Tuning a minibinder against an Enterococcus DUF5085 domain-containing protein

Target sequence: MEGKIIQVEKIGYQNVVSKQEKIFYRKLDNFFQEFLEGISESKKHLRGPMMYSLNNVPTDEMVDIEVFMPIYESEFKKEGYKFSSYIEIENLLQTTIKKNYEESAEQAYGELLIALEENLLEINTPFYHILPMNEYEEVKLLIGYN

Starting minibinder, 74 residues: GLSILEAFMKLRKFLRSSGFSKEERLSVLRSFNKYYNYPEVRTEVNDLIDNSSPNETKEELKKKLAEIFEEAKQ

Predicted structure:
Amino acid sequence: MEGKIIQVEKIGYQNVVSKQEKIFYRKLDNFFQEFLEGISESKKHLRGPMMYSLNNVPTDEMVDIEVFMPIYESEFKKEGYKFSSYIEIENLLQTTIKKNYEESAEQAYGELLIALEENLLEINTPFYHILPMNEYEEVKLLIGYN
Amino acid sequence: GLSILEAFMKLRKFLRSSGFSKEERLSVLRSFNKYYNYPEVRTEVNDLIDNSSPNETKEELKKKLAEIFEEAKQ
Repeated sequence: MEGKIIQVEKIGYQNVVSKQEKIFYRKLDNFFQEFLEGISESKKHLRGPMMYSLNNVPTDEMVDIEVFMPIYESEFKKEGYKFSSYIEIENLLQTTIKKNYEESAEQAYGELLIALEENLLEINTPFYHILPMNEYEEVKLLIGYN
Repeated sequence: GLSILEAFMKLRKFLRSSGFSKEERLSVLRSFNKYYNYPEVRTEVNDLIDNSSPNETKEELKKKLAEIFEEAKQ
């Protein structure tokens, strides 16, 4: 699979549950698991895909992460969670992160940033990671520009 | 240590403030992305940025950056 960079006019999702926390990076999987369990405990159904963003630069091994899950229901209420009827991010560059190579993931950020610089575009959003819905798909990495 | 995103953004800002042209910035950023996983590259680039003097010329900075990337190739 090639890490070809493409332009995406927008991404959009309906009925999105989200949660944002500052956590230690080593607890990322636990954070995702607890997030999804909270949705299931509220008897809501995951539509997907799961997406996350890195909202601030990490400090002291902590990350400011926001995770998003579209659900089938049109409402959600739980302490610490946010619900949005619709989210939309416009004007993005997209690439894929090859799943079998950690160094390829690191270079994917750099390649998007180089593409922004090449086109004289400024970063307007955090990086978004759209997680695959099955084991045969790859992570999409996106950055919004202006 | 710095993540690649942090390091890349820091270097990008530094090159712009140091008067590098678009072509010059792209050359440096592509080299950095290629060699980022070499620990000495990350450390030396970060030290260069942190310790640079306002009196250093762009040509002096280009030479120092080139030396960092050349040592990584060996």

The site centers on a target helix whose nonpolar patch (G110, L113, I114) lies between acidic residues: E102, E103 and E106 at one end, E117, E118 and the loop residue E122 at the other. The binder's first helix sets F8 and M9 against the patch and pairs R12 and R16 with glutamates, while its second helix contributes K22, R25, L26, L29, R30 and N33. All structures and binding outcomes here come from computer prediction, not from measurement.

What is modeled in trial 1 is L29N with N37Y, and it appears to impair binding severely. Binder L29 had rested against target E117, while loop residue N37 had no lasting contact. The variant has no reliable placement, so either mutation could be responsible.

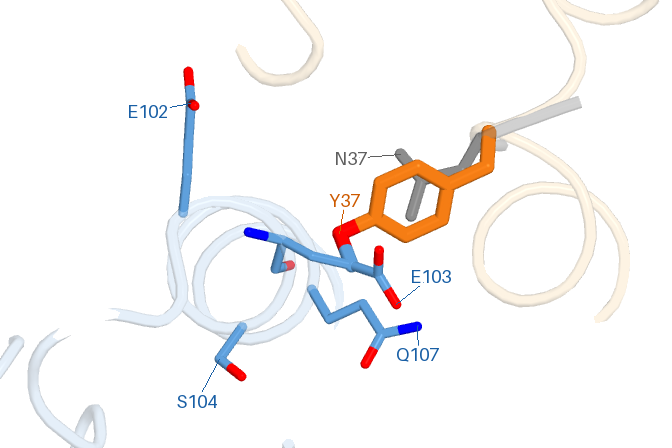
N37Y near target E102, E103, S104 and Q107, with the old side chain gray, the new one orange and target residues blue. The close-ups each come from a single predicted structure, whose polar contacts are dashed; the discussion ignores those that don't recur across predictions.

Trial 2, L26Y: predicted binding deteriorates sharply versus the current lead. The second-helix leucine lay against target E117 and E118, and with tyrosine the model cannot settle on a binding mode. The ring is probably too bulky here.

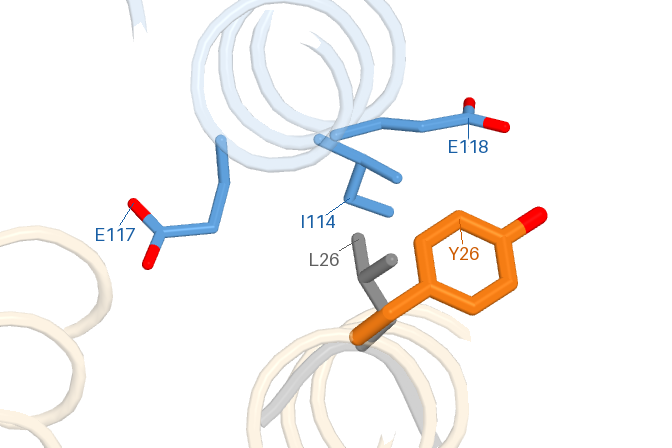
L26Y beside target I114, E117 and E118.

Predicted binding with F8I and S17E, trial 3, improves. I8 keeps target G110 and L113 but gives up I114, which binder L29 now reaches. Binder L5 also gains target Y109, and N37 hydrogen bonds to target E103. E17, like the serine, makes no consistent contact. The credit cannot be divided, and both mutations enter the current lead.

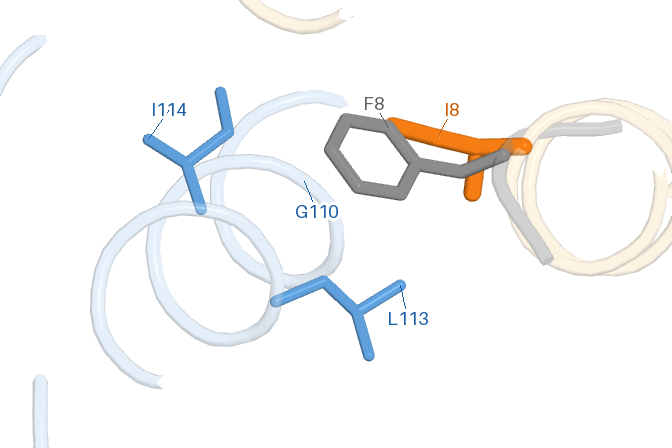
F8I against target G110, L113 and I114.

Trial 4 models K22W, which appears to weaken binding greatly. The binder's lysine hydrogen bonded to the backbone of target E118. Tryptophan still touches E118 and L120, but bonds to the E117 backbone instead, and binder L29 loses I114. A rigid, neutral ring seems a poor substitute for a flexible cation at this acidic edge.

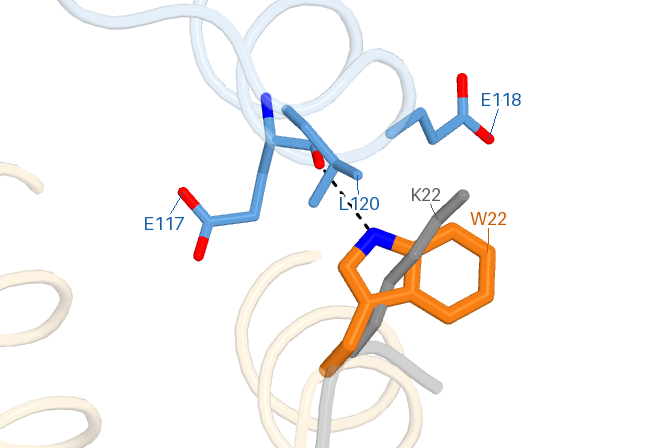
K22W near target E117, E118 and L120.

Trial 5, K22E and Y36V: computed binding falls behind the current lead. E22 retains target L120 but loses E118, backbone hydrogen bond included. In the binder's loop, V36 meets target Q107, whereas tyrosine only grazed E106. Adding an acid beside target glutamates is a plausible cause, though it is not tested alone.

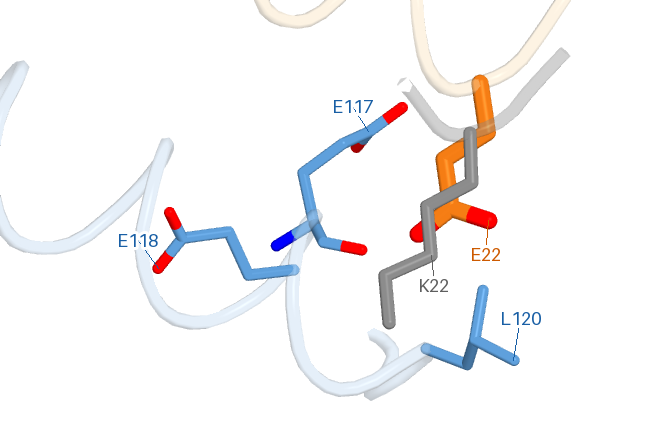
K22E near target E117, E118 and L120.

Predicted binding with E6D, R25Y, L26W and L29F, trial 6, worsens drastically, and no dependable complex emerges. Binder E6 had touched target V57, while R25, L26 and L29 all lay against E117. Three aromatics could crowd that spot, and tyrosine cannot replace the salt bridge from R25.

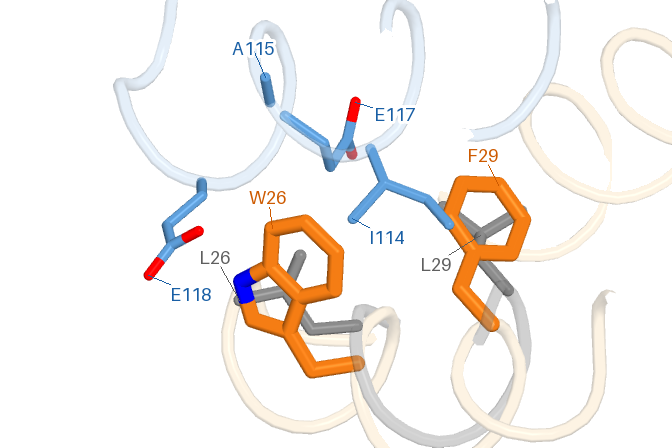
L26W and L29F laid onto the earlier design's pose, by target I114, A115, E117 and E118.

In trial 7 the modeled mutation is L26V, and it appears to enhance binding. Valine touches the same target residues as leucine, E117 and E118, so the contacts do not explain the gain. Given the tyrosine result, a compact side chain may simply fit better. V26 joins the current lead.

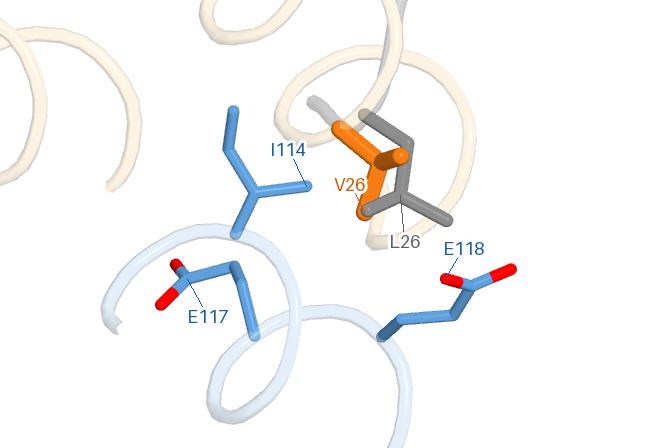
L26V beside target I114, E117 and E118.

Trial 8, I4L, R16P, K22R and R30E: predicted binding declines. L4 keeps target E106, and R22 keeps the backbone hydrogen bond to E118. Proline, however, removes R16's salt bridges to E117 and E122 and may distort the first helix, while E30 turns a salt bridge with E118 into a like-charge encounter. Binder G1 and L2 also lose contacts, leaving several possible causes.

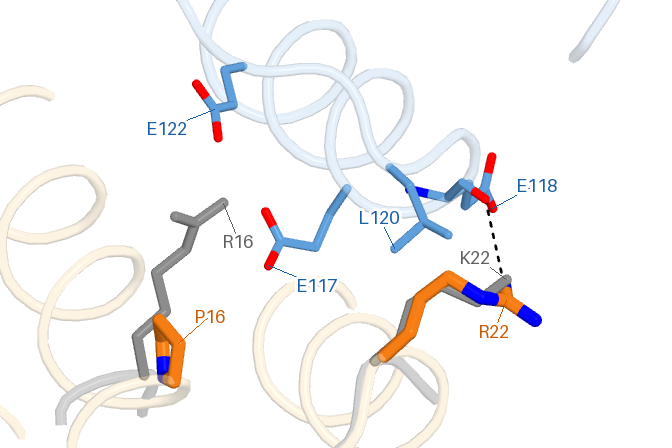
K22R and R16P near target E117, E118, L120 and E122.

Computed binding with M9R, R16S, R25Y and V26L, trial 9, worsens greatly, with no credible docking. Binder M9 had nestled against target V57, L113 and I123, an unwelcoming place for a charge. The other mutations remove the arginines' salt bridges and undo the favorable valine, so no single culprit can be named.

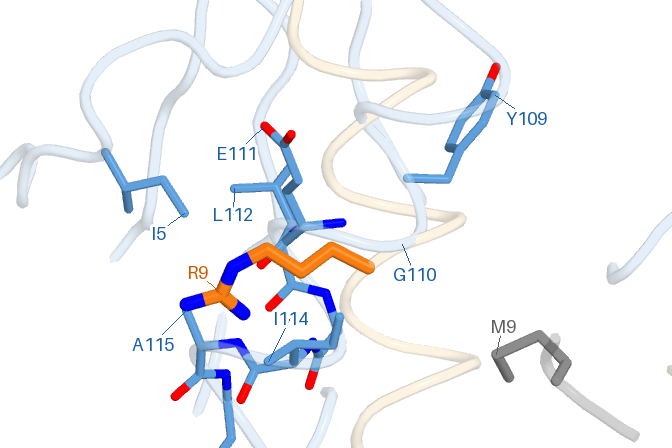
M9R laid onto the earlier design's pose, near the target helix from Y109 to L116.

What is modeled in trial 10 is L2K, R16E, K22R and L29E, and together they appear to leave binding about the same. K2 abandons target Y25, L54, P58 and V63, and both new glutamates sit near target E117, although E29 still touches I114. R22 lies along E117, E118 and L120. The binder shifts, bringing its L5 and I8 onto L113 and I8 onto I114, which may offset the repulsion. The current lead stays.

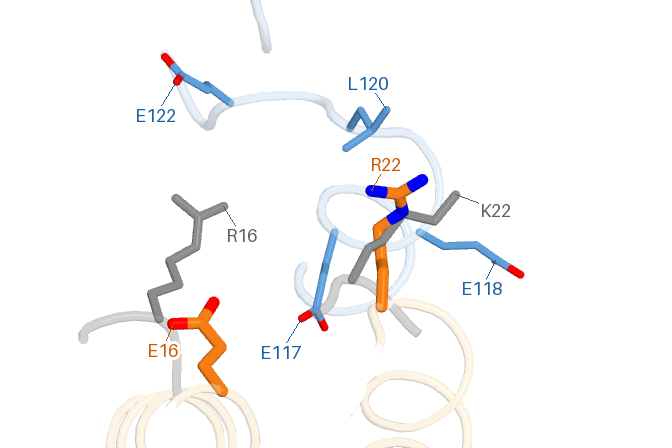
K22R and R16E near target E117, E118, L120 and E122.

Trial 11, R12Q and K34A: predicted binding drops steeply. Q12 still touches target E117, but the arginine's salt bridges to E117 and E122 are gone. Binder position 34 only brushes target Q107 before and after, so the lost charge at 12 is the likelier explanation.

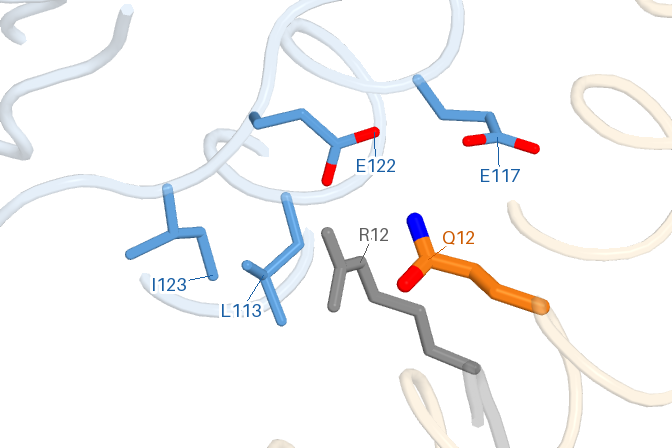
R12Q among target L113, E117, E122 and I123.

Predicted binding with I8F and N33L, trial 12, holds roughly level. The restored phenylalanine extends from target G110 to L113 and I114. L33 gives up asparagine's side-chain hydrogen bond to the Q107 backbone, keeps its own backbone bond and adds packing with E111. Losses at binder L2, L5 and M9 may cancel these gains, and the pair is not adopted.

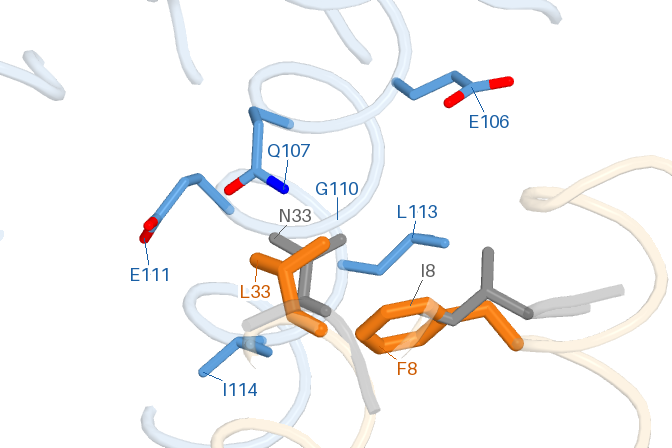
N33L and I8F along target E106, Q107, G110, E111, L113 and I114.

Trial 13 models I4M, I8F, N33L and R42Q, which appear to strengthen binding. F8 and L33 make the contacts just described, this time without the losses, and binder Y36 gains a hydrogen bond to target E106. M4 rests on E106 as isoleucine did, and position 42, in the third helix, stays off the interface. I4M, R42Q or both must account for the difference from trial 12. All four mutations go into the current lead.

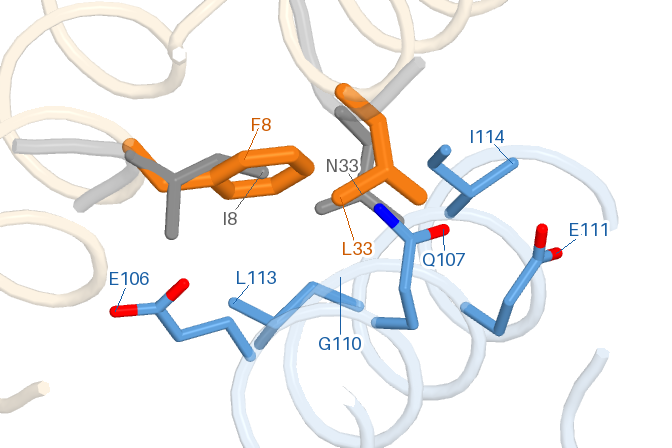
N33L and I8F facing target E106, Q107, G110, E111, L113 and I114.

Trial 14, L29I: computed binding deteriorates badly versus the current lead. Isoleucine keeps target E117 but loses I114. The binder moves, gaining contacts with L113 and I123 while its N-terminus loses its hold on Y25, P58 and E106. Branching next to the backbone probably spoils the fit.

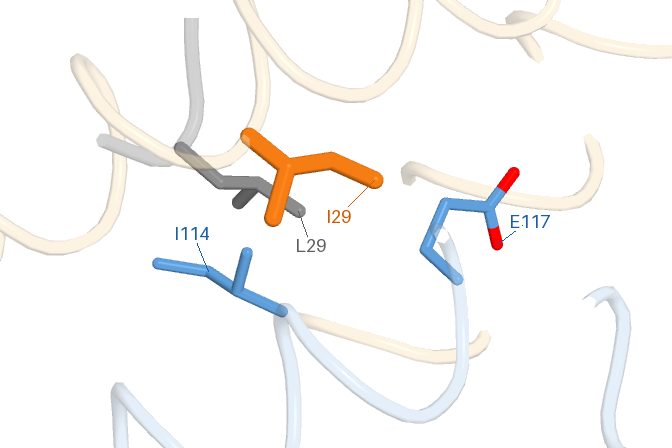
L29I beside target I114 and E117.

Predicted binding with M4H and R16H, trial 15, worsens. H4 adds a hydrogen bond to target E106, but H16 offers only a hydrogen bond to E117 in place of salt bridges to E117 and E122. Binder M9, K22 and R25 lose contacts too. The shorter, mostly neutral histidine at 16 may contribute, although trial 10 tolerates losing this arginine in a shifted pose.

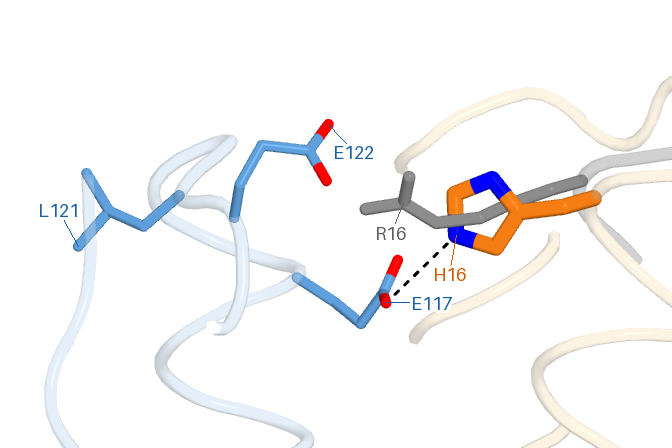
R16H near target E117, L121 and E122.

In trial 16 the model takes G1V, L2M, R16M and L33A, and they appear to impair binding heavily. Previously the backbone of binder G1 hydrogen bonded to target E102 and E106, L2 met Y25, P58 and V63, R16 formed salt bridges, and L33 covered Q107, G110 and E111. Without a trustworthy pose, the damage cannot be apportioned.

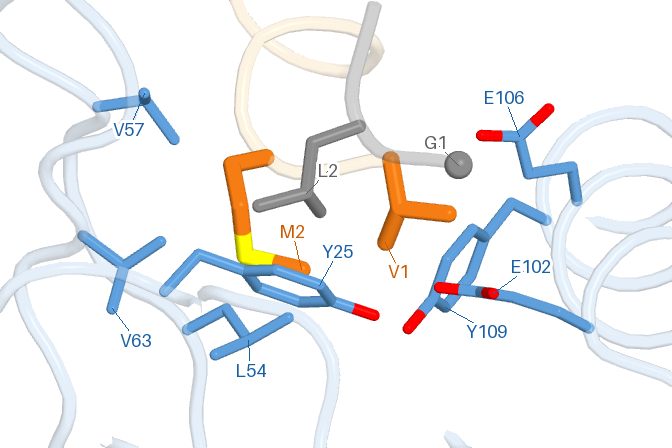
L2M and G1V near target Y25, L54, V57, V63, E102, E106 and Y109.

The best design overall comes from trial 13. It differs from the start by I4M, S17E, L26V, N33L and R42Q, and is predicted to bind far better, with a confidently modeled interface.

Final sequence: GLSMLEAFMKLRKFLRESGFSKEERVSVLRSFLKYYNYPEVQTEVNDLIDNSSPNETKEELKKKLAEIFEEAKQ

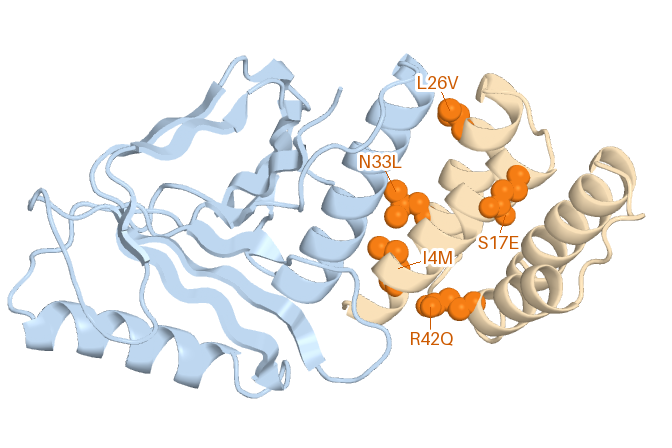
The final complex, with the target pale blue, the binder pale orange and side chains that differ from the start as orange spheres.

For this target, the predictions favor a nonpolar center bordered by positive charge. Binder L5, F8 and M9 cover target Y109, G110, L113, I114, I123 and F127, with isoleucine also workable at 8. L2, M4 and L33 extend the packing, while G1 and Y36 supply hydrogen bonds. The clearest preferences are compact valine at 26, leucine over isoleucine at 29, and lysine over tryptophan at 22.

Around target E117, E118 and E122, the models favor keeping binder R12, R16, R25 and R30, though the evidence comes from combined mutations and R16 is not indispensable. Avoid aromatic bulk at 22 and 26, and be wary of burying a charge at 9 or neutralizing 12. Acids facing these glutamates never bring a predicted gain, and are tolerated only in a variant whose pose shifts.